# Fitting a nanobody loop to a DUF1488 family protein

How can one loop grip a surface that mixes small nonpolar groups, aromatic rings and opposite charges? This site on a DUF1488 family protein from Pseudomonadota offers all of these, and any polar group buried there must give up its water. The binding effects below are estimated from computed structures, and none has been tested experimentally.

Target sequence: MAPWPCDGGLCFTVYVDGVRVTAHATAATLQLHFDAPNPGDAALARAFYAHIERLQVEAVARYRLHPNAERKVHVTGLPMT

Starting nanobody: QVQLQESGGGLVQAGGSLRLSCAASGSDFRIDKMGWYRQAPGKEREQVAGIKSDGTINYADSVKGRFTISRDNDTVYLQMNSLKPEDTAVYYCAARVRLPSLGGPLFGYWGQGTQVTVSS

Modelled complex:
């Protein structure tokens, strides 16, 4: 699915163990950790597609650690410890 | 940036008709697909109809034969006939665009939604 703008960043869908989960990455996260050169929609979308596997893997891993009723997860680009 | 503006929702008696419109605006984008989704209280958002830039059209089974999607430039329409109380929902316009228009990646946009209420 294509990503969309949301909450000062970008949202995208992942499936975690059959559950549809909405992942969110801030514009700052995408700039700092995923090579977006600016916070414009085109730059964020390009960063998403350039790093789609990293973003999806992190979203799935973070949701598995803390499942929730809202079925949402925040991606930070930082190591999980 | 792309903005979607819906209009045409309202209250109608069962068997009636409504026509929804959604205009996409912004700079340096190209529409890949436009469509309509709906969300009734307590239910998940579902696709109602979609139209691709190549003219390919799809409908949800629940609306086939009653609803017609069409597109004129960056505006999409949904003609809703033979409305049923089960069609009551917030209807959302959605667009998948290339941004920027030439060679850009796909990016999605949603409208704010328009209420459709079908009374028995």
């Amino acid at each position: 699915m294509a990503p969309w703008p949301c909450d000062g960043g970008l949202c995208f869908t992942v499936y975690v163990d059959g559950v549809r989960v909405t992942a969110h990455a801030t514009a700052a996260t995408l700039q700092l950790h995923f090579d977006a050169p600016n916070p414009g929609d085109a730059a964020l979308a390009r960063a998403f597609y350039a790093h789609i596997e990293r973003l999806q893997v992190e979203a799935v891993a973070r949701y598995r650690l803390h499942p929730n009723a809202e079925r949402k997860v925040h991606v930070t680009g930082l190591p999980m410890t | 940036q792309v903005q979607l503006q819906e209009s045409g929702g309202g209250l109608v008696q069962a068997g009636g008709s409504l026509r929804l419109s959604c205009a996409a605006s912004g700079s340096d984008f190209r529409i890949d697909k436009m469509g309509w989704y709906r969300q009734a209280p307590g239910k998940e958002r579902e696709q109602v109809a979609g139209i691709k830039s190549d003219g390919t059209i799809n409908y949800a089974d629940s609306v086939k034969g009653r609803f017609t999607i069409s597109r004129d430039n960056d505006t999409v329409y949904l003609q809703m006939n033979s409305l049923k109380p089960e069609d009551t929902a917030v209807y959302y316009c959605a667009a998948r665009v290339r941004l920027p228009s030439l060679g850009g990646p796909l990016f999605g946009y949603w409208g704010q939604g328009t209420q459709v209420t079908v009374s028995s």

Numbering runs sequentially along each chain, not by an antibody scheme. The target site comprises loop residues A2, P3, W4 and P5, strand residue L10, and helical D41, A42, A45, R46 and Y49. The binder meets it with CDR3, which includes positions 96 to 109, and framework W110. Each mutant is made from and compared with the incumbent, the best design so far.

## P to W at position 105, F to I at position 107

Would these replacements improve the binder?

Prediction: Probably, yes. Binder P105 touches target A45, R46 and Y49, whereas W105 keeps only Y49. F107 spreads across target P3, W4, P5, L10, D41 and A45; the smaller I107 keeps P5 and D41. The loop seems to resettle, as binder S101 gains a backbone hydrogen bond to target R46 and L102 meets target A42 and A45. Neither replacement can be credited alone, and both carry forward.

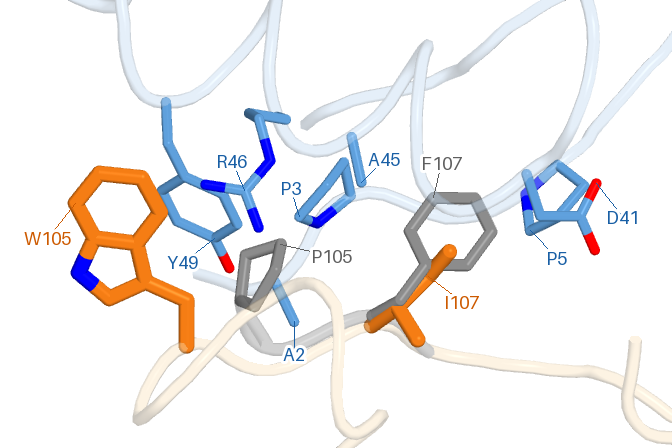
Positions 105 (P to W) and 107 (F to I) near target P5, D41 and Y49, with old side chains gray, new ones orange and target residues blue. The close-ups each come from a single predicted structure, whose polar contacts are dashed; the discussion ignores those that don't recur across predictions.

## R to F at position 96, Y to R at position 109

Would this mutant bind less well than the incumbent?

Prediction: Yes, far less well. Binder R96 rests against target A2, while Y109 contacts target P5 and D41 and hydrogen-bonds to D41. Arginine could in principle pair with that aspartate, but the mutant has no reliable modelled placement, and the blame cannot be divided.

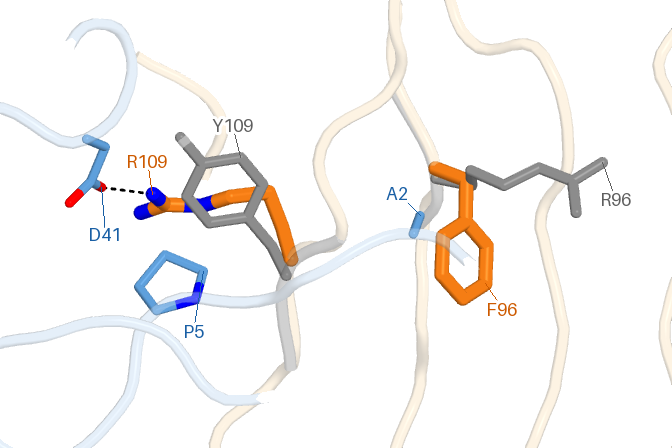
Positions 96 (R to F) and 109 (Y to R) with target A2, P5 and D41.

## W to P at position 105, I to Y at position 107

Which way does binding move?

Prediction: Downward. The model cannot place this mutant with certainty. It restores the binder's original proline and puts a phenol where I107 meets target P5 and D41. Burying that hydroxyl may be costly, though removing W105 from target Y49 could also matter.

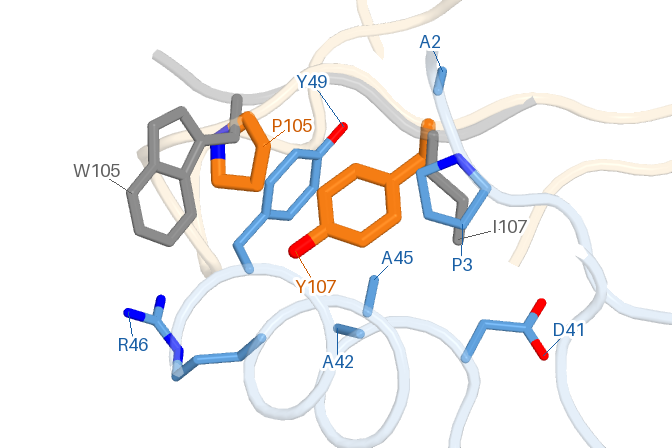
Positions 105 (W to P) and 107 (I to Y), overlaid on the earlier pose near target D41, A45 and Y49.

## W to I at position 105, I to E at position 107

True or false: this mutant no longer binds as well as the incumbent?

Prediction: True, it binds far less well, with no dependable pose. Glutamate at binder position 107 would bring negative charge beside target D41, a plausible repulsion, although the ring facing target Y49 disappears too.

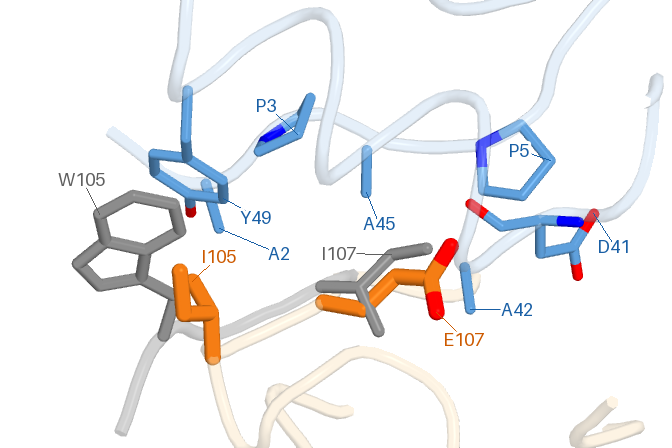
Positions 105 (W to I) and 107 (I to E), overlaid on the earlier pose near target P5, D41 and Y49.

## L to W at position 99

How does this replacement change binding?

Prediction: It erodes binding. Binder L99 sits against target A42. Tryptophan is also hydrophobic but perhaps too bulky here, and its placement is uncertain.

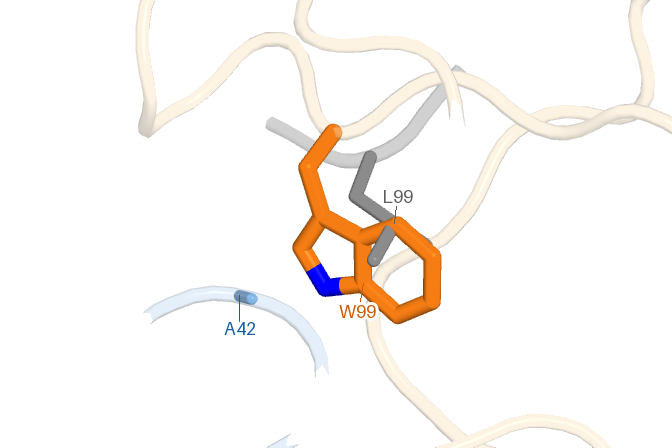
L to W at position 99, beside target A42.

## L to D at position 99

Would aspartate improve the binder?

Prediction: Probably not; it looks far worse, and no trustworthy pose emerges. A carboxylate is a poor partner for the methyl group of target A42 and may be repelled by neighboring D41. Binder L99 stays.

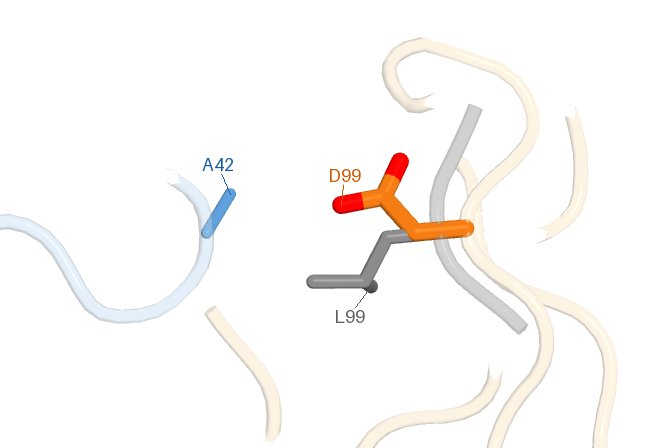
L to D at position 99, overlaid on the earlier pose beside target A42.

## L to V at position 106

Would the valine mutant bind less well than the incumbent?

Prediction: No, it would bind far better. Either binder residue hydrogen-bonds through its backbone to target Y49, and binder R96 actually loses contact with target A2. The contacts do not explain the gain; valine's compact, branched shape may steady the loop. V106 carries forward.

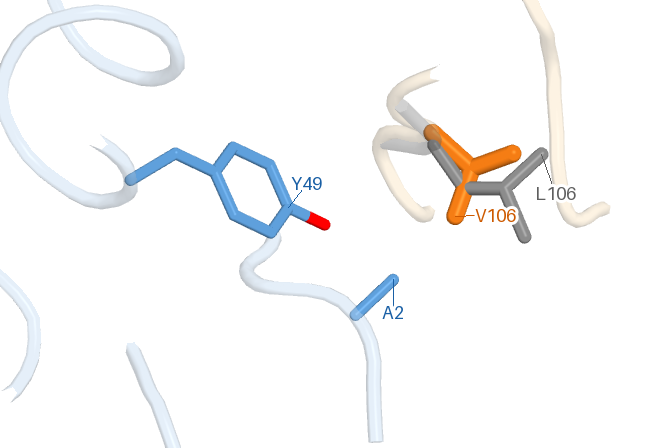
L to V at position 106, with target A2 and Y49.

## S to G at position 101

Which way does binding move with glycine?

Prediction: Downward. Binder S101 makes a backbone hydrogen bond to target R46, while G101 has no lasting contact. Binder P100 takes over that bond and W105 reaches R46, but L102 leaves target A42, A45 and R46. Added flexibility may let the loop slip.

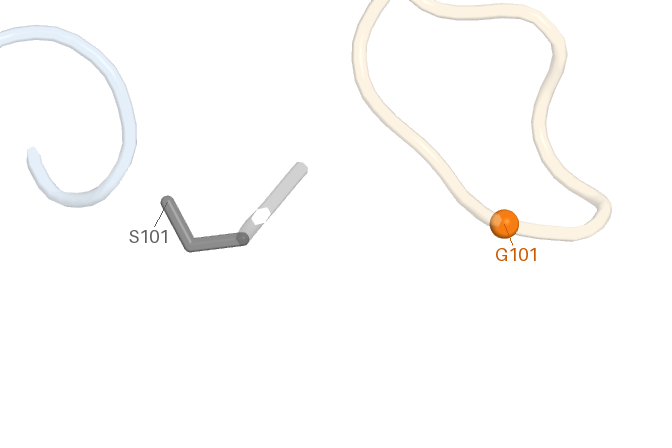
S to G at position 101, with the old binder overlaid on the new pose and no target residue close enough to draw.

## W to V at position 105

True or false: this mutant no longer binds as well as the incumbent?

Prediction: False; it binds about as well. Binder V105 keeps target Y49 and adds A42 and A45, which binder L102 gives up. Target R46 trades the backbone of binder S101 for its side chain and the backbone of L102, while L99 reaches target D41. These exchanges apparently balance, and W105 stays.

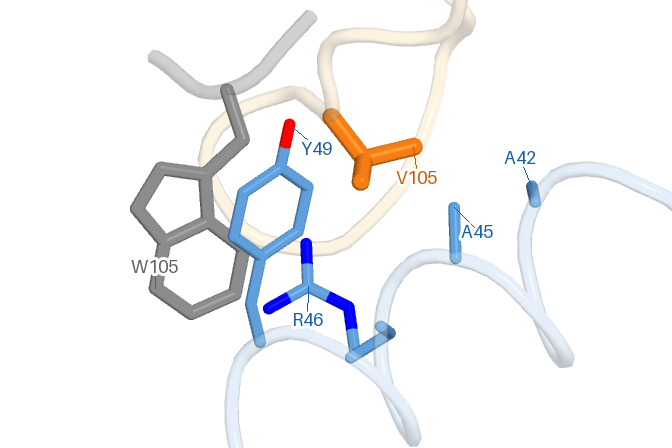
W to V at position 105, with target A42, A45, R46 and Y49.

## W to D at position 105

What does aspartate do to binding here?

Prediction: It erodes binding. Binder D105 still touches target Y49, and V106 gains target A2. However, S101 loses its bond to target R46, and L102 leaves target A42 and A45. Unlike valine, aspartate offers no substitute nonpolar packing, which may explain the difference.

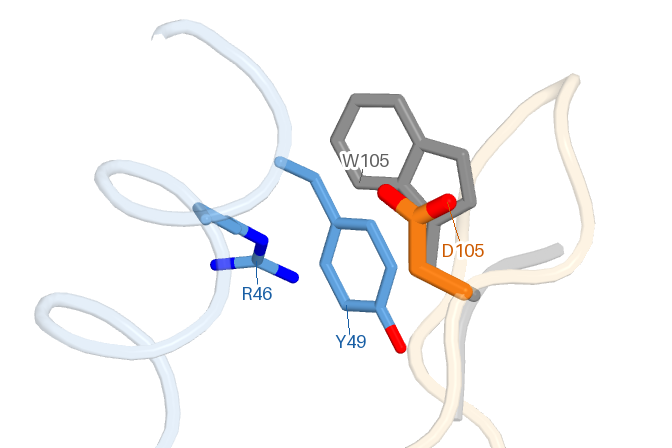
W to D at position 105, with target R46 and Y49.

## G to P at position 104

Would proline improve the binder?

Prediction: Probably, yes. Neither residue touches the target consistently, so contacts give no explanation. Proline restricts the backbone and may hold CDR3 nearer its bound shape. P104 joins the incumbent.

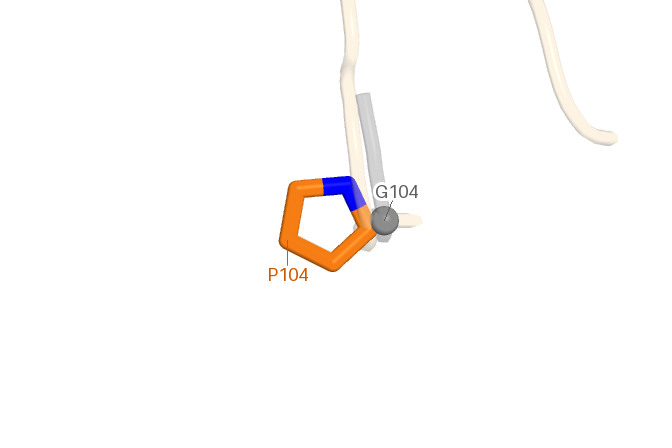
G to P at position 104, with no target residue close enough to draw.

## R to L at position 96, S to G at position 101

Would this mutant bind less well than the incumbent?

Prediction: No, it would bind better. Binder R96 has no stable contact by now, and L96 only grazes target A2. G101 keeps the backbone bond to target R46, and L99 gains target D41. Glycine hurt earlier, so L96 or the neighboring P104 may change its effect, or L96 may outweigh its cost. Both replacements carry forward.

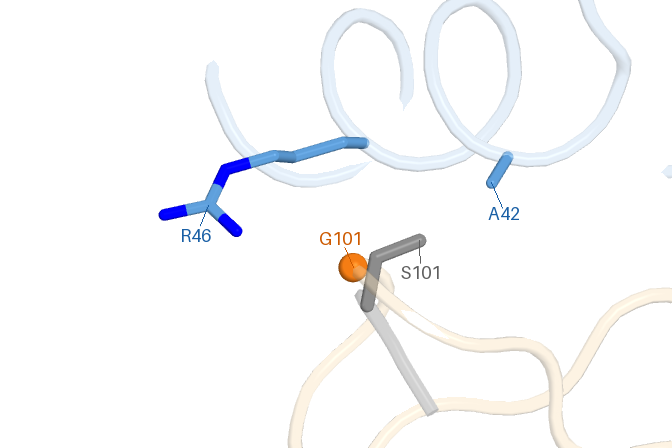
S to G at position 101, with target A42 and R46.

## G to H at position 108

Which way does binding move with histidine?

Prediction: Steeply downward. Binder H108 retains glycine's backbone hydrogen bond with the backbone of target P3 and adds contact with W4, but binder I107 loses target A45. The new side chain may strain or displace the loop: an extra contact need not help.

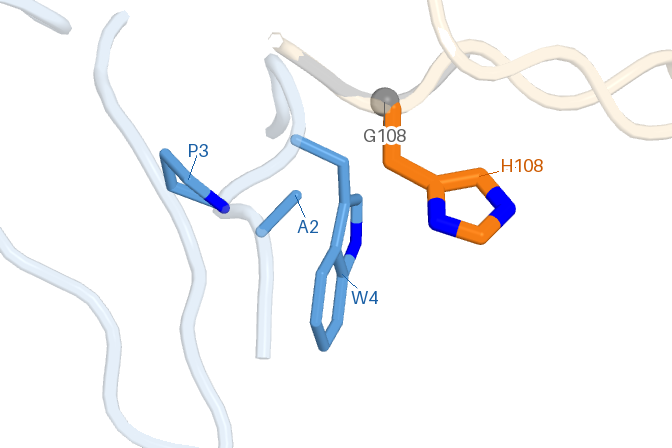
G to H at position 108, with target A2, P3 and W4.

## G to A at position 101, Y to F at position 109

True or false: this mutant no longer binds as well as the incumbent?

Prediction: True, it binds far less well. Binder A101 merely brushes target A42 and R46, losing the backbone bond to R46. F109 still lies against target P5 and D41 but lacks the hydroxyl to bond with D41, which binder L99 also leaves. Either replacement could be responsible.

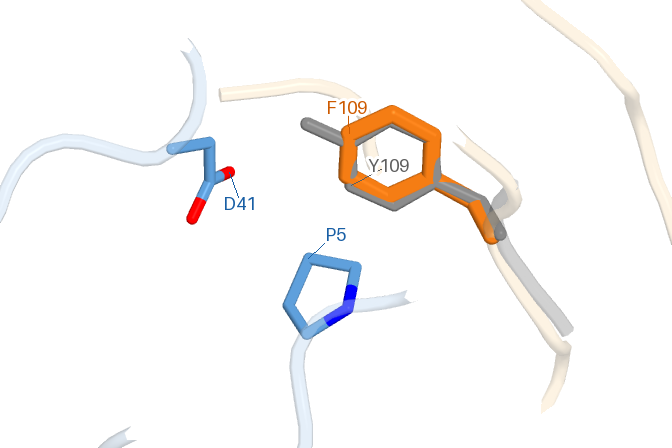
Y to F at position 109, with target P5 and D41.

## I to E at position 107

How does glutamate alone change binding?

Prediction: It erodes binding severely, leaving no credible pose. Binder I107 nestles against target P5, D41 and A45, where a carboxylate would probably shed water only to face another negative charge. This replacement could by itself account for the earlier result with I105.

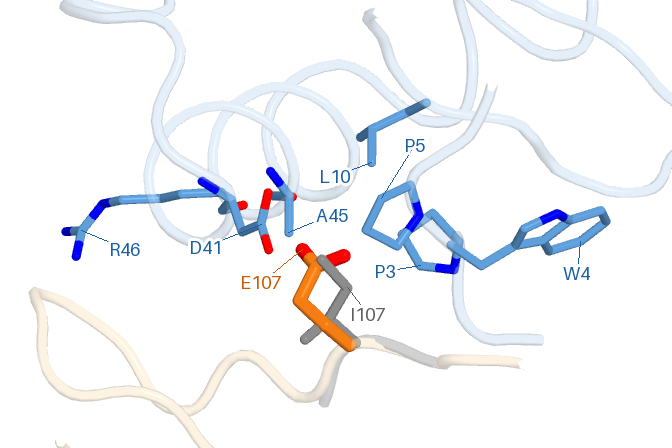
I to E at position 107, overlaid on the earlier pose near target P5, D41 and A45.

## V to I at position 106, Y to F at position 109

Would this pair improve the binder?

Prediction: Probably not; it looks far worse. Binder I106 keeps the backbone bond to target Y49 and adds contact with A2. F109 again preserves packing on target P5 and D41 without the hydrogen bond. Suspicion falls on the missing hydroxyl, though the larger residue at 106 may contribute.

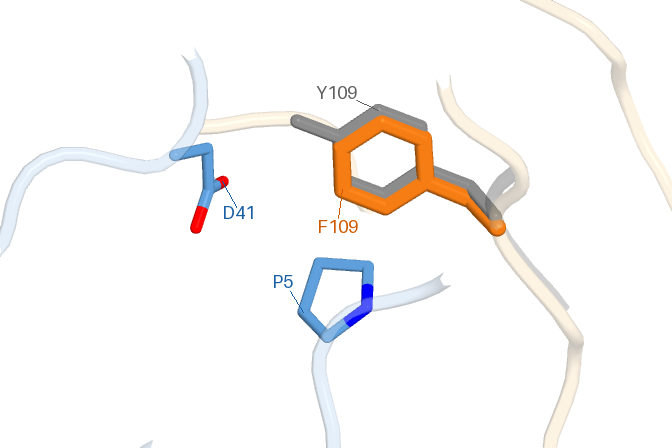
Y to F at position 109, alongside target P5 and D41.

## Y to H at position 109

Would the histidine mutant bind less well than the incumbent?

Prediction: Yes, far less well. Binder H109 keeps target P5 but loses both packing and hydrogen bonding with D41. Although polar, histidine is probably too short to stand in for tyrosine.

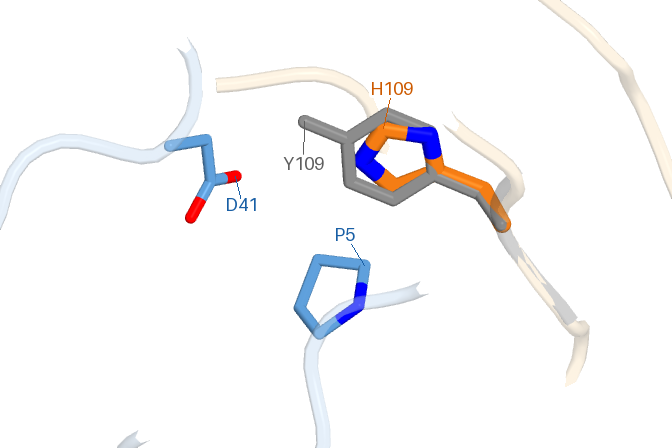
Y to H at position 109, with target P5 and D41.

## What this target wants

The best design carries L96, G101, P104, W105, V106 and I107. It is predicted to bind far better than the start, with a confidently modelled interface that also includes binder framework Q1 against target D41.

Final nanobody: QVQLQESGGGLVQAGGSLRLSCAASGSDFRIDKMGWYRQAPGKEREQVAGIKSDGTINYADSVKGRFTISRDNDTVYLQMNSLKPEDTAVYYCAALVRLPGLGPWVIGYWGQGTQVTVSS

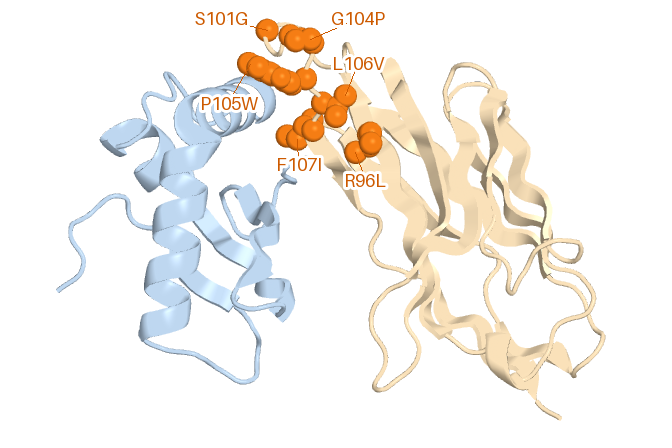
The final complex, with the target pale blue, the binder pale orange and side chains that differ from the start as orange spheres.

The predictions favor medium-sized hydrophobic side chains along the target's helix: binder L99 on D41 and A42, L102 on A45 and R46, and I107 on D41, A45 and nearby P5. Position 105 takes tryptophan or valine against target Y49, and binder W110 covers target W4. Position 109 prefers tyrosine, whose ring meets target P5 while its hydroxyl reaches D41.

Loop shape also appears to matter. Backbone hydrogen bonds join binder positions 101, 106 and 108 to target R46, Y49 and P3, respectively. The predictions favor proline at 104, valine at 106 and glycine at 108, but glycine at 101 only in the later loop containing L96 and P104. They disfavor acidic residues at 99, 105 and 107, tryptophan at 99, histidine at 108, and every tested mutant that gives up Y109.